# Reshaping a nanobody against a DNA alkylation repair protein

We begin with a nanobody that rests its CDR2 and CDR3 loops against a largely helical patch of a DNA alkylation repair protein from Lactobacillaceae. Every structure here is a prediction, and every verdict on binding is computed from the modelled interface rather than measured.

The target, possibly just one domain of the protein: MPDLFLPVQPANQAAMVAYMRHQFKFLGVRAGERRQLTQPYLKTSQTLTSTELQDWLVFYYGQPFREYHYVAIDLALANVRRLTPSQYEWCRQQVTHNAWWDSVDSWRKLLATYIEQQQHCQNWGQHIYKHQIFGFGGLALSYSWAAGK

The starting nanobody: QVQLVESGGGLVQAGGSLTLSCVASGRTSSISKMGWFRQAPGKEREFVAAILLRRGVTNYADSVKGRFTISRDDAKNTVYLQMNSLKPEETAVYYCAAESSREYDMDEDDVEYWGQGTQVTVSS

Folding the sequences together gives this model.
């Protein structure tokens, strides 16, 4: 595992928790600081084996603080061109885990990006993936606009 | 593929009020958050306010809390910024912004679509 540890920023925690209607714990790290701290790790992740990348994805998406969930999704997106089919399936399954409007939006972007690249490579295989993505896309559209249980 | 058009800027006396509007057109189903930034002469562009479309959750810069109100009309794809008790230091070009992310922050670097800007001038 990398030595990426996001700081605690107490001044921001309450506002960020309230914004997400108290669904998640936050460290308080704003998006700008998070990106600055994580950018080198996103770059390094592109040289990982698929197994090592998967270990990072599972580790960060399993953390108790929401900012690490964003890190996991960012790691997957940074490697979207090389995700294996099983890694894509794992990502698709995470849409319902730790689910709220912010993560569903980010997972939708990743899944759509993956499918677009597949359309350049295999035409007849597209109908299988399109069937899966169309079903997910319908769920994501409904969830994206109506999210906020 | 999304266009943002601001209106409502102008000249107002200190302590006065002004309402800005931003109309989104094109593929508006791809955006989830709209907001306002402003840029005063010689300064960097700064966040003012944001609203999640449909859910109505809002976020404000500390400097405008209690004086500015952001609202939306989802049927018209329009977002409003009601600015009350305006101060001369709030003279700036105000920009409408839109993005697909619904994270807490509306960070300038994540903005996917910008309006052209509308000038607000607050005279003393």
């Amino acid at each position: 595992m990398p030595d990426l540890f996001l700081p605690v920023q107490p001044a921001n925690q309450a506002a960020m928790v309230a914004y997400m209607r108290h669904q998640f714990k936050f460290l308080g790290v704003r998006a700008g600081e998070r990106r600055q701290l994580t950018q080198p790790y996103l770059k390094t992740s592109q040289t990982l084996t698929s197994t090592e990348l998967q270990d990072w994805l599972v580790f960060y998406y399993g953390q108790p603080f929401r900012e690490y969930h964003y890190v996991a999704i960012d790691l997957a997106l940074a490697n979207v061109r090389r995700l294996t089919p099983s890694q894509y399936e794992w990502c698709r399954q995470q849409v319902t885990h730790n689910a709220w409007w912010d993560s569903v939006d980010s997972w939708r972007k990743l899944l759509a990006t993956y499918i677009e690249q597949q359309q350049h490579c295999q035409n007849w295989g597209q109908h299988i993936y399109k069937h899966q993505i169309f079903g997910f896309g319908g769920l994501a559209l409904s969830y994206s606009w109506a999210a906020g249980k | 593929q999304v266009q943002l058009v601001e209106s409502g800027g102008g000249l107002v006396q200190a302590g006065g009020s002004l309402t800005l509007s931003c109309v989104a057109s094109g593929r508006t189903s791809s955006i989830s958050k709209m907001g306002w930034f402003r840029q005063a002469p010689g300064k960097e562009r700064e966040f003012v306010a944001a609203i999640l479309l449909r859910r109505g959750v809002t976020n404000y810069a500390d400097s405008v809390k209690g004086r500015f109100t952001i609202s939306r009309d989802d049927a018209k794809n329009t977002v409003y910024l009601q600015m009350n008790s305006l101060k001369p230091e709030e003279t700036a070009v105000y920009y409408c912004a839109a993005e697909s992310s619904r994270e807490y922050d509306m960070d300038e670097d994540d903005v996917e679509y910008w309006g052209q800007g509308t000038q607000v001038t607050v005279s003393s």

Numbering runs sequentially along each chain, with no antibody scheme. From CDR2, Leu52 and Val57 lean on target Tyr19. From CDR3, Tyr104 nestles against target Ala15, Met16, Tyr19 and Arg30. Around it, binder Glu103 pairs with target Arg34, binder Asp105 with target Arg30, and binder Asp107 and Asp110 with target Arg35. The target has its own Asp105, which forms a salt bridge with binder Arg102.

All mutations are in the nanobody, and each variant is compared with the parent sequence, the best design so far.

## 1. Ile31 to Gln and Leu52 to Phe

Ile31, in CDR1, has no lasting contact, while Leu52 lies against target Tyr19 and Trp101. The variant is an equally good predicted binder, so the parent stays. The pose shifts, Gln31 finds no partner, and Phe52 touches only Tyr19. The larger ring appears tolerated, with no evident benefit.

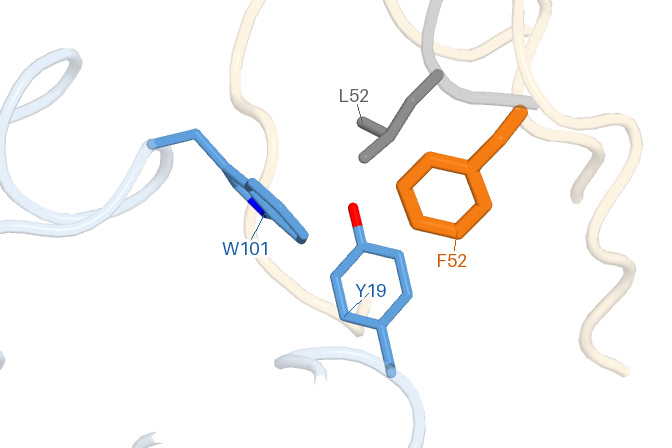
Leu52 to Phe beside target Tyr19 and Trp101, with the old side chain gray, the new one orange and target residues blue. Only one of the repeated predictions is pictured each time, with dashes for its possible hydrogen bonds; some don't hold up in repeat predictions, and the text doesn't count them.

## 2. Leu52 to Ile

Now the leucine touching target Tyr19 and Trp101 changes alone. Predicted binding is about the same, and we keep the parent. Ile52 holds Tyr19 but loses Trp101, and binder Asp105 stops resting on target Ala31. In this setting, the exact shape of the hydrophobic side chain seems to matter little.

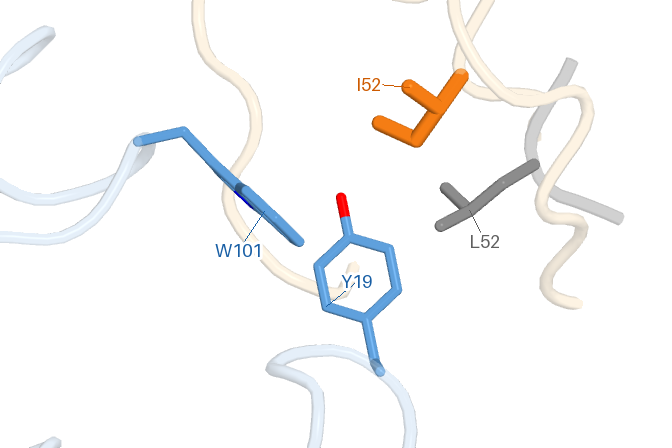
Leu52 to Ile, with target Tyr19 and Trp101.

## 3. Ser32 to Ala and Val57 to Tyr

Ser32, in CDR1, has no steady partner, and Val57 sits against target Tyr19. This is neither a better nor a poorer predicted binder, and the parent stands. Ala32 stays free, while Tyr57 keeps the Tyr19 contact in a shifted pose. Position 57 apparently has room to spare.

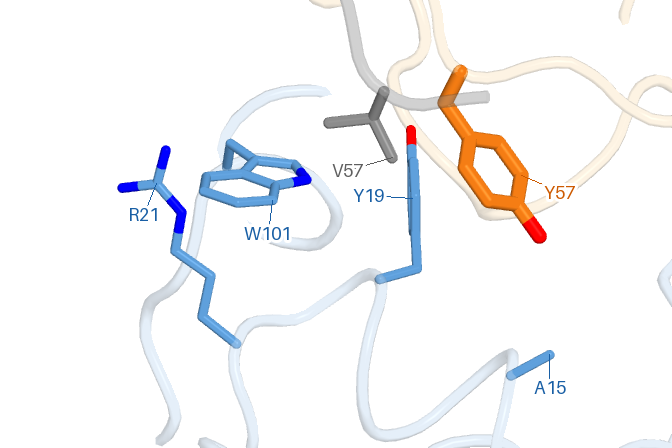
Val57 to Tyr, with target Ala15, Tyr19, Arg21 and Trp101.

## 4. Arg55 to Asp and Tyr104 to Phe

Arg55, in CDR2, is close to a like charge, target Arg21. Tyr104 lies against target Ala15, Met16, Tyr19 and Arg30. The pair makes a poorer predicted binder and is dropped. The complex cannot be modelled reliably, so we have no new contacts to read. Losing the tyrosine hydroxyl might disturb a central contact, but the charge reversal could equally be responsible.

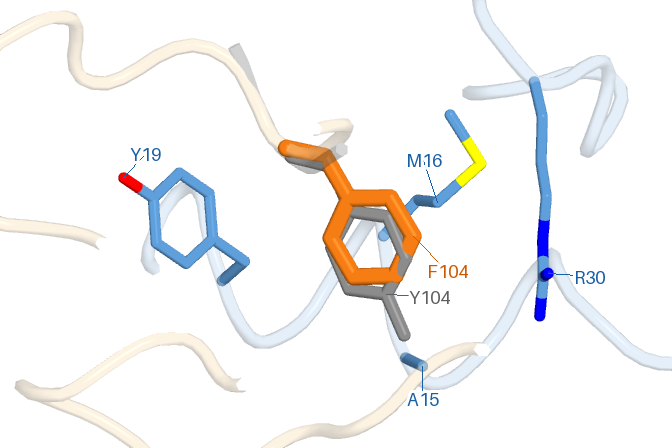
Tyr104 to Phe, with target Ala15, Met16, Tyr19 and Arg30.

## 5. Asn59 to Ile and Arg102 to Ser

Asn59, in CDR2, makes no consistent contact. Arg102 lies on target Trp101, forms a salt bridge with target Asp105, and hydrogen-bonds to both through its backbone. We get a better predicted binder, which becomes the parent sequence.

In a shifted pose, Ile59 reaches Tyr19, and Ser102 hydrogen-bonds with target Tyr19, Trp101, Asp102 and Asp105. Binder Ser32 gains a hydrogen bond to target Asp105, while binder Asp105 loses hold of target Ala31. A small polar residue may let CDR3 settle closer, though either mutation could account for the gain.

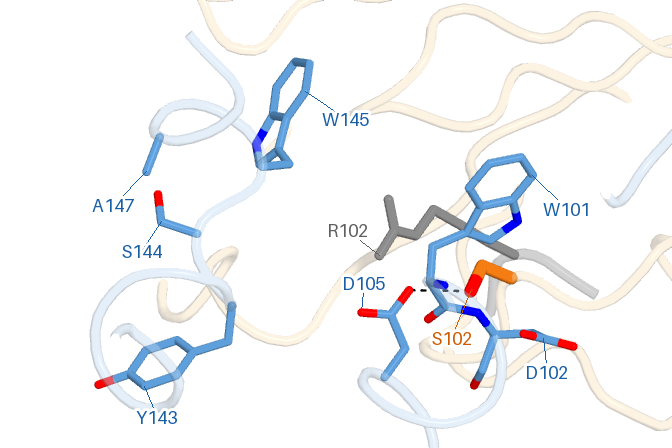
Arg102 to Ser, with target residues including Trp101, Asp102 and Asp105.

## 6. Ser30 to Leu and Arg54 to Ser

Ser30, in CDR1, has no regular partner. Arg54, in CDR2, pairs with target Asp105 but also lies near target Arg108. As a predicted binder the variant is level with the parent, which we retain. Neither new residue engages the target. Perhaps giving up the salt bridge is offset by relieving the repulsion.

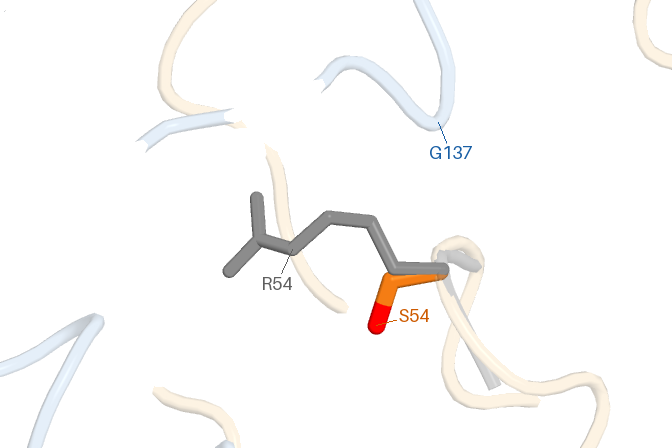
Arg54 to Ser near target Gly137, with the old binder laid onto the new pose.

## 7. Glu103 to Asp and Tyr104 to His

Glu103 pairs with target Arg34, rests on Tyr70 and makes a backbone hydrogen bond to Tyr19. Its neighbor Tyr104 covers target Ala15, Met16 and Tyr19. The result is a far poorer predicted binder, which we discard, and no dependable pose emerges. Aspartate may be too short for Arg34, and histidine too small and polar for the hydrophobic patch. We cannot separate the two effects.

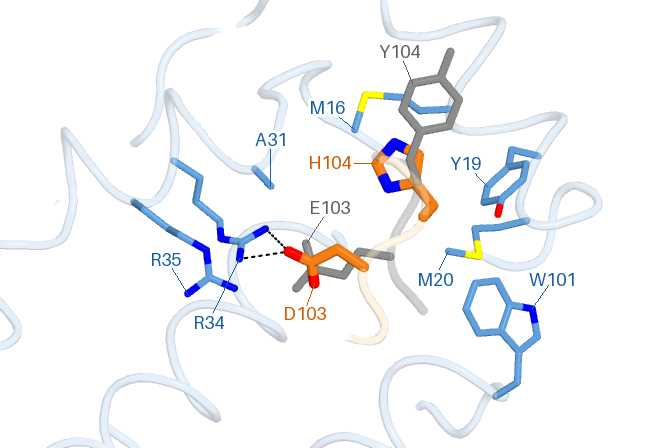
Glu103 to Asp and Tyr104 to His, with target residues including Met16, Tyr19 and Arg34.

## 8. Ser102 to Ile

Ser102 hydrogen-bonds with target Tyr19, Trp101, Asp102 and Asp105. This mutation alone gives a far poorer predicted binder, with no trustworthy pose, and the parent remains. Size alone is an unlikely reason, since arginine fits here. More probably, a branched, nonpolar side chain cannot satisfy target Asp105 as serine and arginine do.

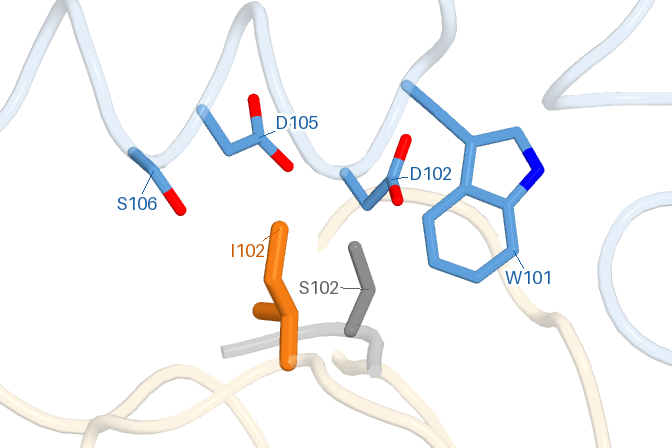
Ser102 to Ile, with target Trp101, Asp102, Asp105 and Ser106.

## 9. Val57 to Glu

Val57 leans on target Tyr19. With glutamate we have a comparable predicted binder, so the parent is unchanged. Glu57 keeps Tyr19 and adds a salt bridge to target Arg21, but binder Ser102 loses some hydrogen bonds. These changes may cancel, or the new bridge may simply be worth little.

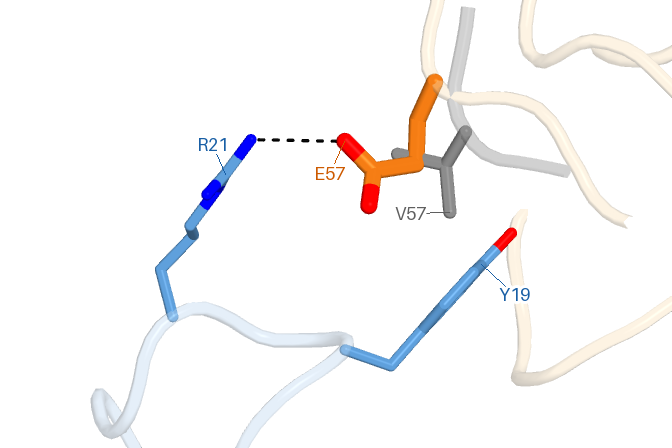
Val57 to Glu, with target Tyr19 and Arg21.

## 10. Ser100 to Gly

Ser100, in CDR3, only grazes target Asp105 and Lys109. Removing its side chain yields a better predicted binder, and this is our new parent.

Gly100 has no steady contact itself, but the pose moves. Binder Arg54 meets target Trp101, and binder Arg55 hydrogen-bonds to the backbone of target Ala18 and Tyr19. Meanwhile, binder Leu52 leaves Trp101, and Ser32 loses its hydrogen bond. The benefit looks indirect, perhaps from the extra room or backbone freedom that glycine gives the loop.

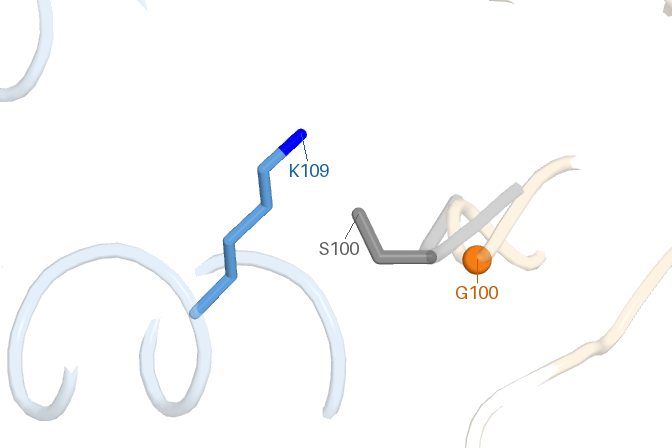
Ser100 to Gly, with target Lys109.

## 11. Leu52 to Ile and Arg54 to Lys

Leu52 now touches only target Tyr19, while Arg54 lies on target Trp101 and pairs with target Asp105. Together these conservative mutations produce a far poorer predicted binder, and neither is kept.

Ile52 touches both Tyr19 and Trp101 in a shifted pose, but Lys54 loses the arginine's partners and sits near target Arg108. Binder Arg55 also lets go of target Ala18 and Tyr19. Isoleucine at 52 and serine at 54 were tolerated earlier, so the trouble may be an unpaired positive charge, or this parent's greater reliance on Arg54.

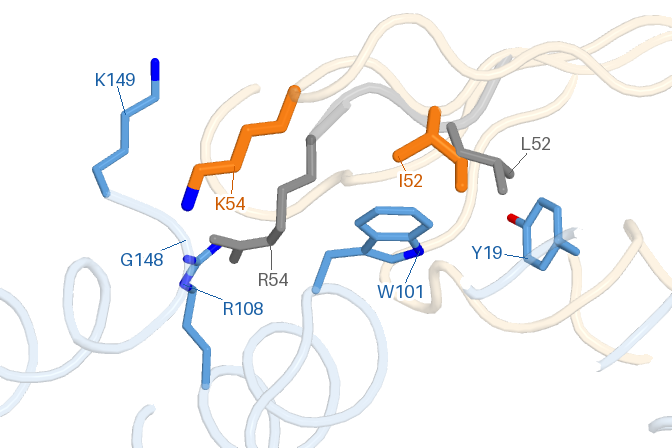
Arg54 to Lys and Leu52 to Ile near target Tyr19, Trp101 and Arg108, with the old binder laid onto the new pose.

## 12. Ile59 to Asn and Asp107 to Leu

Ile59 by now just brushes target Arg30, and Asp107, in CDR3, rests on target Gly32. The variant is a far better predicted binder and takes over as parent.

The restored Asn59 only skims Tyr19, while Leu107 lies against target Ala31 and Arg35. As the pose adjusts, binder Ser32 regains target Asp105 and Leu52 regains Trp101. Binder Arg55 trades its earlier hydrogen bonds for one from its backbone to target Arg21. Leucine plausibly suits the alanine and the aliphatic stem of the arginine, although it is not tested alone.

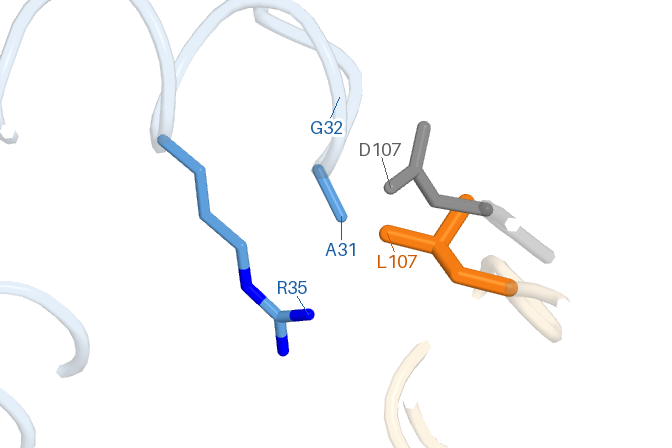
Asp107 to Leu, with target Ala31, Gly32 and Arg35.

## 13. Ser102 to Asp and Asp105 to Ser

Ser102 hydrogen-bonds to target Asp105 and the backbone of Trp101. Binder Asp105 nestles against target Arg30 and Ala31, making a salt bridge to the first and a hydrogen bond to the backbone of the second. Out comes a far poorer predicted binder, which we set aside.

The nanobody docks differently. Its new Asp102 presses against the like-charged target Asp105, and Ser105 merely grazes target Tyr19. Both the repulsion and the lost salt bridge are plausible causes.

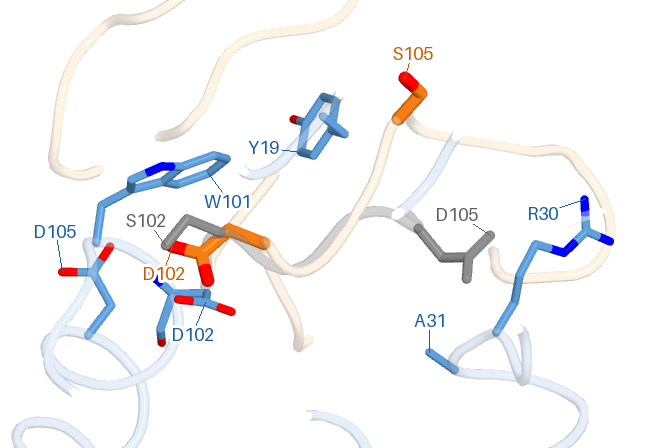
Ser102 to Asp and Asp105 to Ser, with target residues including Arg30, Ala31, Trp101 and Asp105.

## 14. Leu52 to Pro and Asp105 to Ser

Leu52 touches target Tyr19 and Trp101, and binder Asp105 holds target Arg30 and Ala31. This too is a far poorer predicted binder, so the parent survives.

Pro52 has no lasting contact, and Ser105 hardly reaches Tyr19. The shifted pose creates salt bridges elsewhere, including binder Arg27 to target Glu116, but they evidently do not compensate. Both variants with Ser105 fare badly, which suggests the aspartate matters, though proline could also distort CDR2.

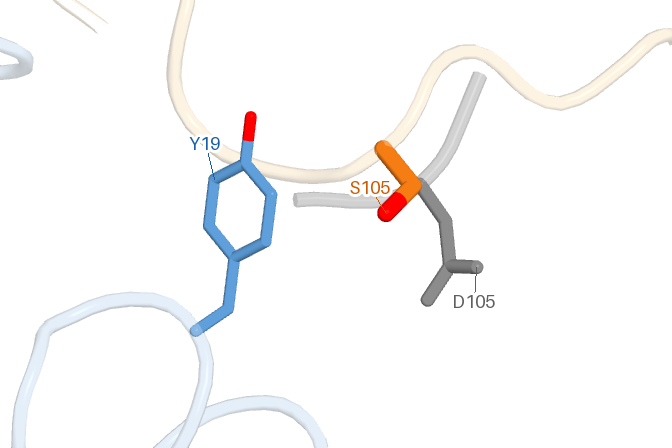
Asp105 to Ser near target Tyr19, with the old binder laid onto the new pose.

## 15. Ser29 to Asn

Ser29, in CDR1, has no steady contact with the target. The variant is much the same as a predicted binder, and the parent is retained. Asn29 finds no partner either, as we might expect outside the interface.

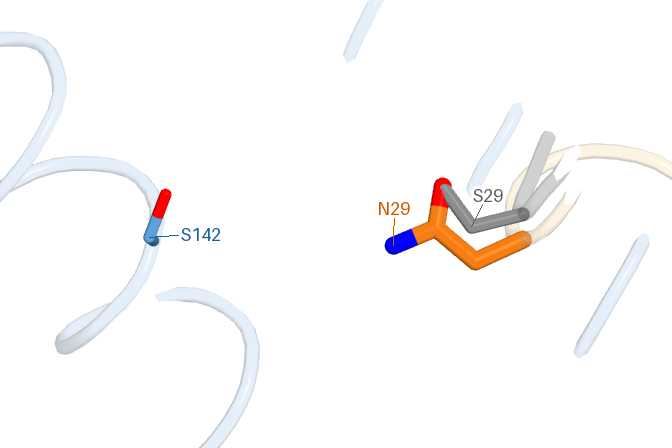
Ser29 to Asn, with target Ser142.

## What this target wants

The best design is variant 12, a far better predicted binder than the start, with a confidently modelled interface. It carries Ser100 to Gly, Arg102 to Ser and Asp107 to Leu.

Its sequence: QVQLVESGGGLVQAGGSLTLSCVASGRTSSISKMGWFRQAPGKEREFVAAILLRRGVTNYADSVKGRFTISRDDAKNTVYLQMNSLKPEETAVYYCAAEGSSEYDMLEDDVEYWGQGTQVTVSS

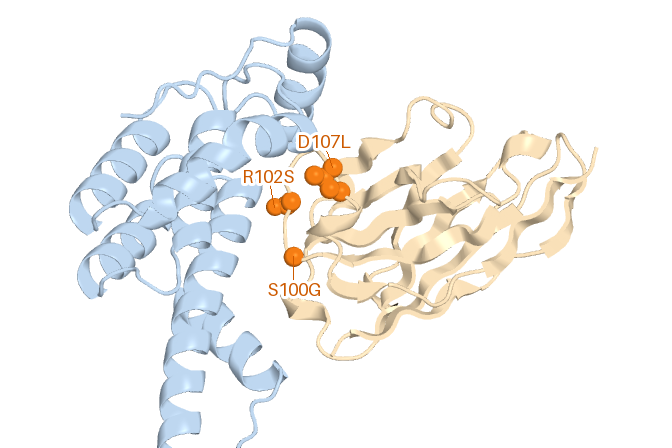
The whole final complex, with the target pale blue, the binder pale orange and the side chains that differ from the start as orange spheres.

The predictions favor an interface carried by CDR3. They prefer glycine at binder position 100 and a hydrogen-bond donor such as serine at 102, facing target Trp101 and Asp105. Binder Tyr104 covers target Ala15, Met16 and Tyr19, and a hydrophobic residue at 107 appears to suit target Ala31 and Arg35. Binder Glu103, Asp105 and Asp110 supply acidic partners for target Arg34, Arg30 and Arg35, respectively.

In CDR2, the models favor a hydrophobic side chain at 52 against target Tyr19, while 57 accepts varied chemistry. The CDR1 mutations tried make little apparent difference.

The clearest thing to avoid is a branched, nonpolar residue at 102. Paired mutations also argue, less firmly, against an acid at 102, proline at 52, lysine at 54, aspartate at 55, and any trimming of binder Glu103, Tyr104 or Asp105. In these predictions, an added salt bridge is not enough to make a better design, and keeping the central CDR3 contacts seems to matter more.